Mutating a minibinder against a Campylobacter transport-associated OB type 1 domain-containing protein

Target sequence: MIKAVVDNITTFDDVSLVRFSVDEDLSLSMLSLDNVSLKPKDKVKLGFKSSNVSISTNKLENFSIKNEIYCKIIDLQIGEILSVILLRYKDIEFESIITSKSAKRLNLKLNDMVFAYIKSTSIYISEIL

Starting minibinder, 63 residues: MRRNKELEEKAKAILASSGEDLYEIAEDGDLAAFDRAVRYLKSRGASKDIIAAFVLFWLDNRQ

Co-folded model of the target and the binder:
Amino acid sequence: MIKAVVDNITTFDDVSLVRFSVDEDLSLSMLSLDNVSLKPKDKVKLGFKSSNVSISTNKLENFSIKNEIYCKIIDLQIGEILSVILLRYKDIEFESIITSKSAKRLNLKLNDMVFAYIKSTSIYISEIL
Amino acid sequence: MRRNKELEEKAKAILASSGEDLYEIAEDGDLAAFDRAVRYLKSRGASKDIIAAFVLFWLDNRQ
């Protein structure tokens, strides 16, 4: 779970785009179809499924996924079918689950710096603080 | 959606024959236990659809 502060809310009909500040260097956006009672400066914990975290070894330009985290691989568990990649951004740890074929094709190694991508529709509020 | 739940129940039943619990395997989130469960399903002749349903269940419910 990632602590964040509501920065901006843009509402269009029943759809809200909420931008959160995690720190001065990282913002995350959530697209919500739910009625969310949030306002700027509200504190939350954000979550996302490990299976919705994509990894690129390069920064992607002109890419529709805007939630981008430049992070370090701190552990790799290579399974027969799936691989669990433990990632760290500052003091925040999170996982990505990808196929083992992809982990091999990308030649992922301990201590590599990578870009994690998460769709705005894959972000959820775990807790309002 | 209904089809996925039927396949999940079949995977659960097969895993139970080895003393494994589908919900516990996902809750633990241990990759080695996941691999062991997939190997067991294959060894019991589970269809590709049943194995895929287990994989998707684990991905959705892993803690």

No binder described here was made or assayed, and all structures and binding effects are predictions.

The site centred on a hydrophobic patch formed by the target's Ile81, Leu82, Val84 and Ile97, with Lys49, Glu80 and Glu95 around it. The binder's third helix laid Leu31, Phe34 and Val38 against the target's 77–84 segment, while its Asp35 and Arg39 met target Glu80 in a loop. From the binder's fourth helix, Trp58 and Leu59 covered target Leu82 and Ile97. Binder Asp60 paired with target Lys49, and Arg62, in the binder's tail, with target Glu95. Each round mutated the best design so far, called the parent.

1. Per the model, L31I probably impaired recognition of the target. Binder Leu31 had rested against target Gln77, Gly79, Leu82 and Val84. Isoleucine lost Val84, although binder Asp35 picked up a contact with target Gly79. Branching closer to the backbone may have fitted this surface less well. The starting design remained the parent.

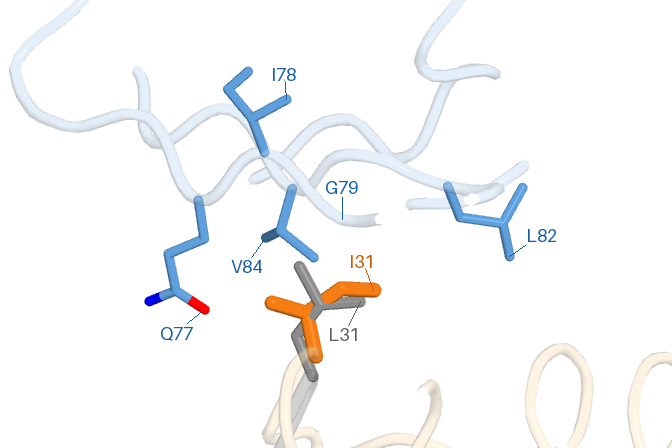
L31I beside target Gln77, Gly79, Leu82 and Val84, with the old side chain gray, the new one orange and target residues blue. Each close-up shows one of several predicted models, with close polar atoms joined by dashes; the text counts only contacts that most of the models share.

2. For the D35K/R39H/R62Y variant, predicted affinity fell far below the parent's. Binder Asp35 had hydrogen-bonded to the backbone of target Glu80, and the two arginines had formed salt bridges with target Glu80 and Glu95. The variant could not be placed reliably on the target, so no single mutation could be blamed, and it was dropped.

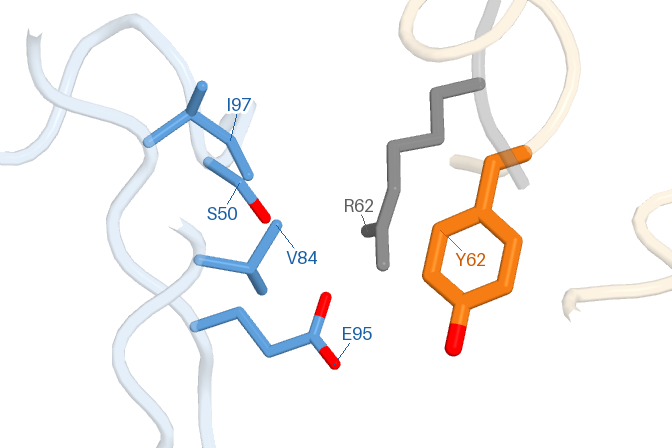
R62Y with target Ser50, Val84, Glu95 and Ile97.

3. Compared with the parent, the binder carrying F34Y/D35N/L59R showed a large loss of predicted affinity. Binder Phe34 and Leu59 had both touched target Leu82, so the mutations brought a hydroxyl and a charge to a greasy surface while also altering the partner of target Glu80. Any of these could have hurt, but no dependable binding mode emerged to show which. The parent stayed.

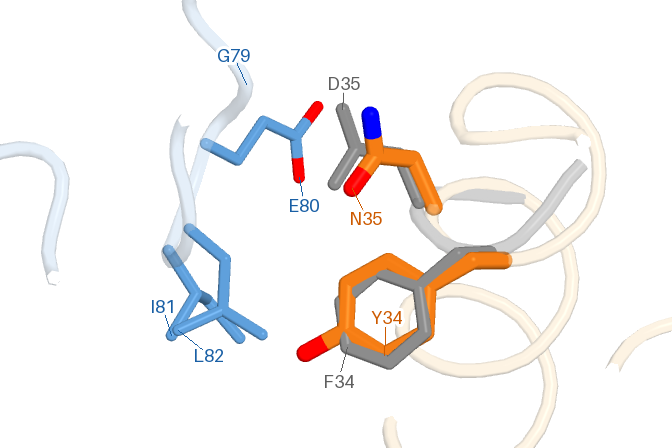
D35N and F34Y, laid onto the parent's pose, near target Glu80, Ile81 and Leu82.

4. The short version for E27M/R62Y/Q63P was better predicted binding. In the binder's tail, Tyr62 replaced the salt bridge to target Glu95 with a hydrogen bond and lay against target Ser50 and Ile97. Pro63 hydrogen-bonded through its backbone to target Ser50, where glutamine had made no lasting contact, and the binder's backbone at 60 and 62 engaged target Lys49. In exchange, binder Leu31 lost target Val84 and binder Trp58 lost target Ile97. Position 27, in the second helix, stayed off the interface. A better-seated tail seemed the likeliest explanation, though the mutations were not separated. This became the parent.

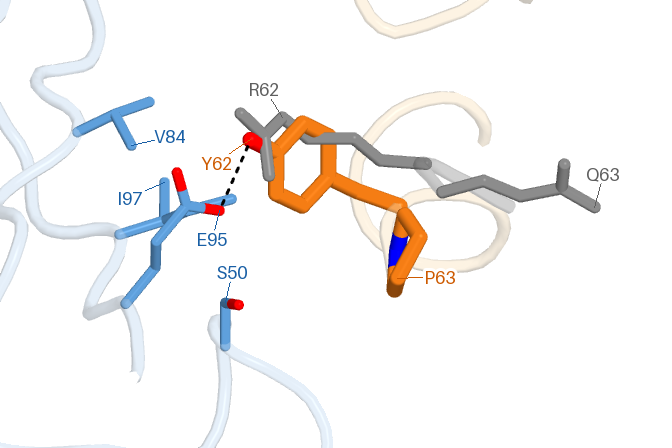
R62Y and Q63P with target Ser50, Val84, Glu95 and Ile97.

5. L59V registered as an improvement over the parent in computed affinity. Binder Leu59 had leaned on target Leu82 and Ile97, whereas valine only grazed target Lys49, Ser51 and Leu82. Target Lys49 regained its salt bridge with binder Asp60 and gave up its bond to the backbone of binder Tyr62. Less packing would normally be a cost, so perhaps the smaller side chain let the end of the helix settle more comfortably. Val59 was carried forward.

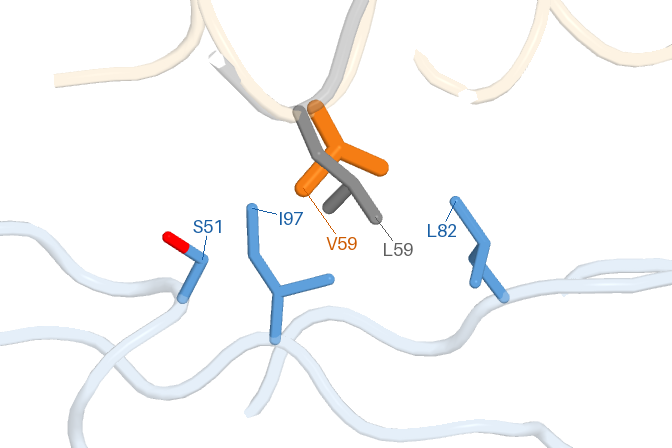
L59V with target Ser51, Leu82 and Ile97.

6. The predicted outcome for V38Y/W58I/P63W, measured against the parent, was a heavy loss. Binder Val38 had contacted target Ile81, binder Trp58 target Leu82, and binder Pro63 target Ser50. With no trustworthy placement for the variant, crowding at 38, lost aromatic surface at 58 and a looser tail all remained possible causes. None of the mutations was kept.

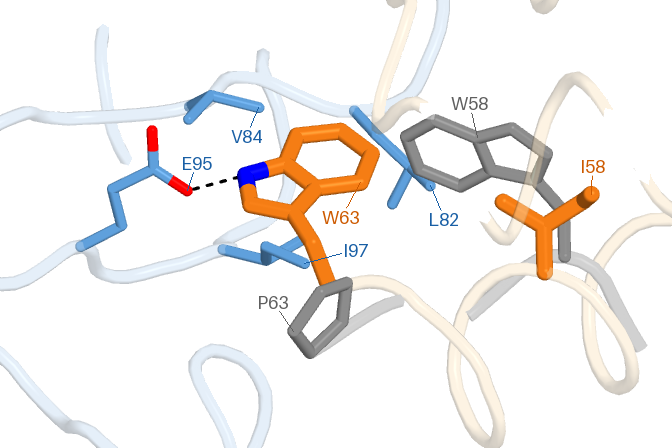
P63W and W58I with target Leu82, Val84, Glu95 and Ile97.

7. According to the model, K12R/V59L/Y62R probably weakened recognition of the target. Binder Leu59 returned to target Leu82 and Ile97, and binder Asp60 lost its salt bridge. The arginine at 62 kept target Ile97 and made a backbone bond to target Lys49, but lacked tyrosine's contacts with target Ser50, Val84 and Glu95. Position 12, in the first helix, had no steady contact either way, which pointed to the two reversions. The parent was retained.

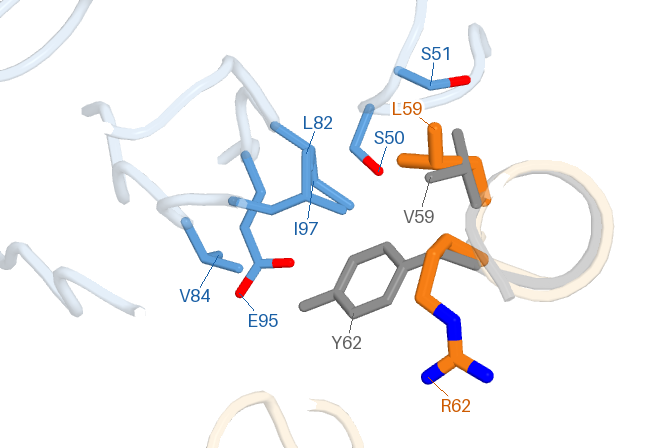
Y62R and V59L with target Ser50, Leu82, Val84, Glu95 and Ile97.

8. For the V55I variant, expected affinity stayed about level with the parent's. Val55, in the binder's fourth helix, had made no persistent contact, and the extra carbon of isoleucine just brushed target Ile81 and Leu82. That was apparently too little buried surface to matter, and the mutation was not adopted.

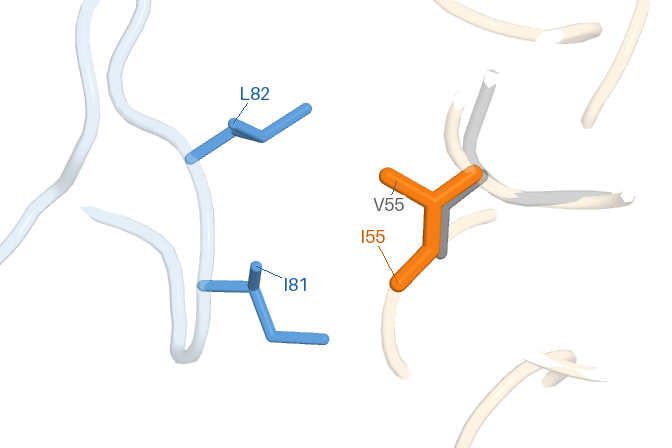
V55I near target Ile81 and Leu82.

9. Relative to the parent, the binder with D35N/R39K/Y62D showed a steep drop in modelled affinity. No reliable complex was obtained. The first two mutations were chemically mild, but both altered partners of target Glu80. The third swapped an aromatic ring for a carboxylate where the parent met target Glu95, plausibly adding repulsion to lost packing. The variant was discarded.

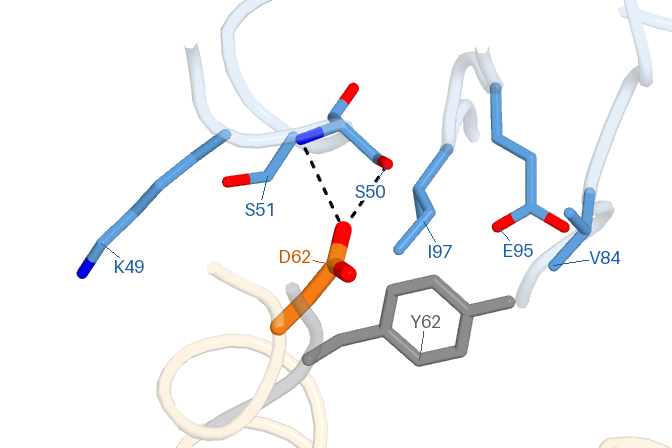
Y62D with target Lys49, Ser50, Val84, Glu95 and Ile97.

10. In brief, P63Y was predicted to bind worse. The new tyrosine found target Tyr124, but the backbone hydrogen bonds from binder position 63 to target Ser50 disappeared. Proline's ring restricts its backbone, and it probably held the end of the chain in a shape suited to those bonds. Pro63 stayed.

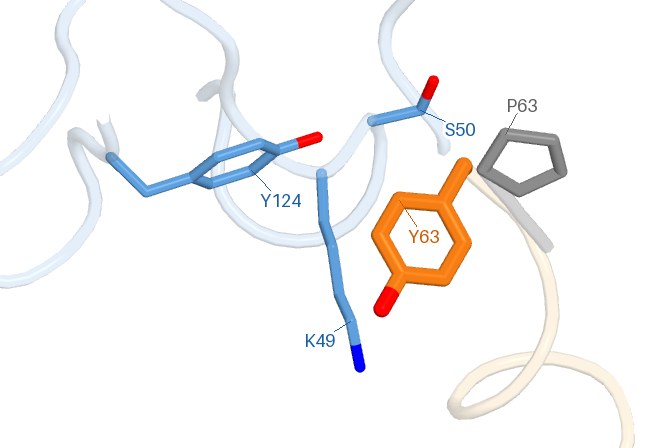
P63Y with target Lys49, Ser50 and Tyr124.

11. R39K/D60G/Y62E came out as a sharp decline from the parent in computed affinity. Binder Arg39 had paired with target Glu80, binder Asp60 with target Lys49, and binder Tyr62 with target Glu95. Glycine removed a charge and may have frayed the helix, while glutamate would have faced another acid. The variant had no convincing pose to check these ideas against, and it was set aside.

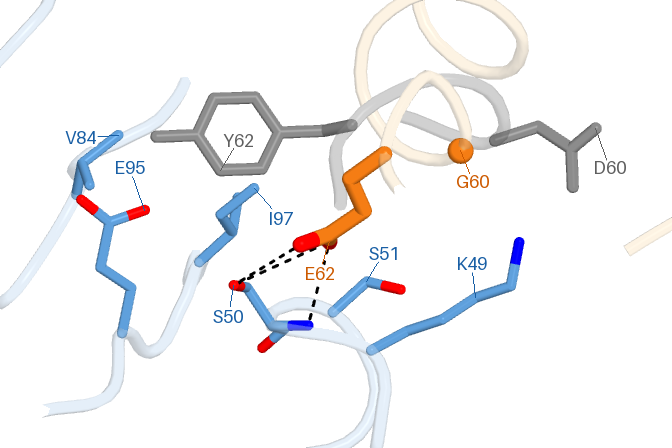
Y62E and D60G with target Lys49, Ser50, Glu95 and Ile97.

12. The modelled result for D35S, with the parent as reference, was a large loss. Binder Asp35 had nestled against target Gly79 and Glu80 and hydrogen-bonded to the latter's backbone, despite the nearby like charge. Serine removed that repulsion, yet this mutation alone left the binder without a well-defined position. Aspartate's reach and strength as a hydrogen-bond acceptor presumably outweighed the charge penalty, and it was retained.

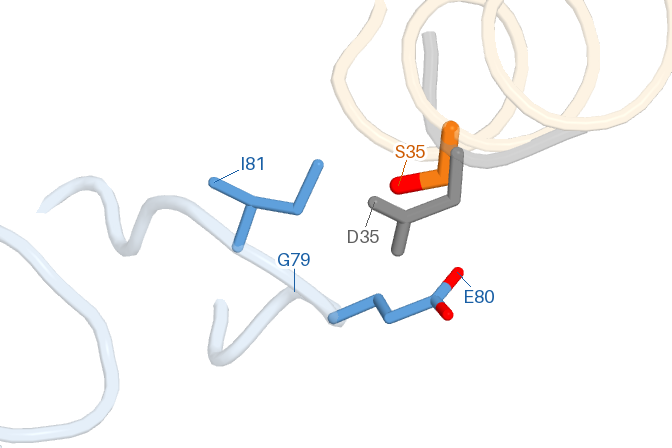
D35S beside target Gly79, Glu80 and Ile81.

13. Per the model, L31R/R39Q/N61L probably impaired recognition severely. Arginine put a charge where binder Leu31 had packed against target Gln77, Gly79 and Leu82, and glutamine could not form the salt bridge to target Glu80. Binder Asn61 had only skimmed target Lys49, making the first two mutations the likelier culprits, though the variant's placement was too uncertain to tell. The parent stood.

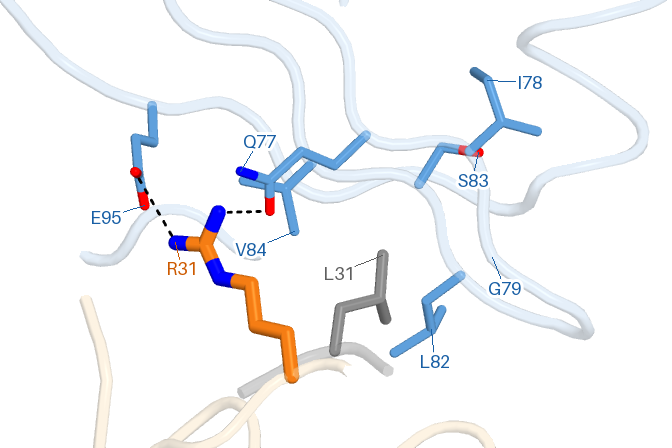
L31R with target Gln77, Gly79, Leu82 and Val84.

14. For the Y62E variant, predicted affinity fell steeply. Glutamate hydrogen-bonded to the side chain and backbone of target Ser50 but abandoned target Val84, Glu95 and Ile97. The damage spread to its neighbours: binder Pro63 lost its bonds to target Ser50, and binder Asp60 its backbone bond to target Lys49. The carboxylate seemed to have turned away from a hydrophobic, acidic surface and disturbed the whole tail. Tyr62 was kept.

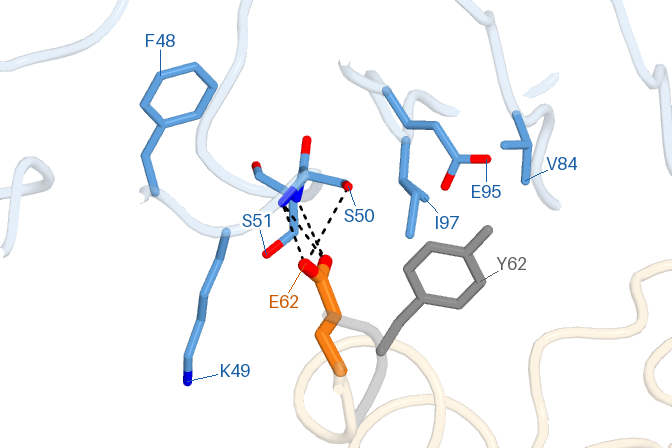
Y62E with target Lys49, Ser50, Val84, Glu95 and Ile97.

15. Next to the parent, the binder carrying L31M/F34L/P63L showed a major loss of expected affinity. All three side chains stayed hydrophobic, yet no credible pose was found. Reshaping the face that met target Gln77, Gly79 and Leu82 may have compounded the removal of proline, already costly in round 10. The variant was not taken forward.

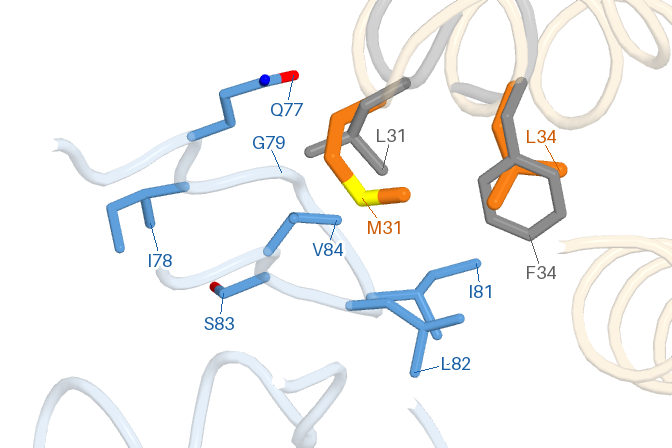
L31M and F34L with target Gln77, Gly79, Ile81 and Leu82.

16. The upshot for A52L/V55I/N61M was better predicted binding. All three lay in the binder's fourth helix. Position 52 still had no steady contact, the isoleucine lightly touched target Ile81 and Leu82, and methionine, like asparagine before it, grazed target Lys49. That lysine traded its salt bridge with binder Asp60 for a bond to the backbone of binder Tyr62, reversing the exchange in round 5. These contacts did not explain the gain. Since V55I alone had been neutral, the other mutations or the combination presumably mattered. All three were kept.

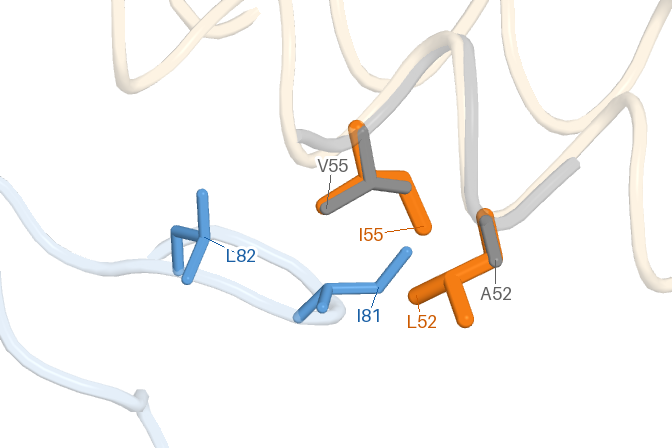
V55I and A52L with target Ile81 and Leu82.

The best design overall came from round 16. It carried E27M/A52L/V55I/L59V/N61M/R62Y/Q63P, had a confidently modelled interface and was predicted to bind far better than the starting design.

Final sequence: MRRNKELEEKAKAILASSGEDLYEIAMDGDLAAFDRAVRYLKSRGASKDIILAFILFWVDMYP

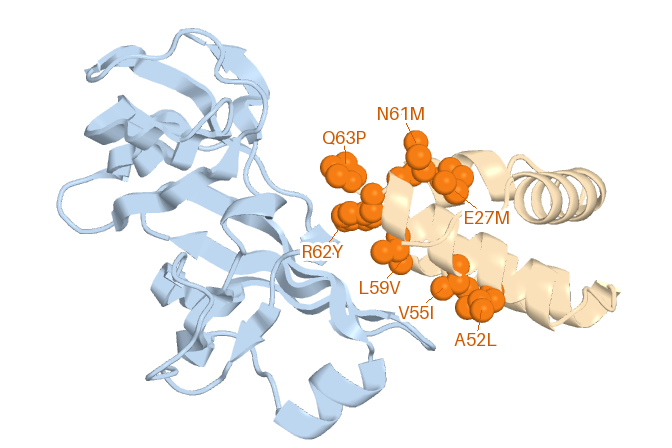
The final complex, with the target pale blue, the binder pale orange and side chains that differ from the start as orange spheres.

Taken together, the predictions favored a binder that covered the target's hydrophobic patch and made hydrogen bonds on both sides of it. On the binder's third helix, that meant Leu31 against target Gln77 and Gly79, where even isoleucine did worse, and Asp35 bonded to the backbone of target Glu80. Binder Phe34 and Trp58 covered target Leu82, binder Val38 met target Ile81, and binder Arg39 paired with target Glu80. Every variant altering one of those four fared badly, but each carried other mutations, so their individual importance remained uncertain.

At the other end, the predictions favored a small hydrophobic residue at binder position 59, a tyrosine at 62 to cover target Val84 and Ile97 while bonding to target Glu95, and a proline at 63 to present its backbone to target Ser50. Binder Asp60 engaged target Lys49 through its backbone, and its salt bridge appeared dispensable. The clearest things to avoid were an acid at binder position 62, shortening Asp35 to serine, and trading Pro63 for a bulky side chain.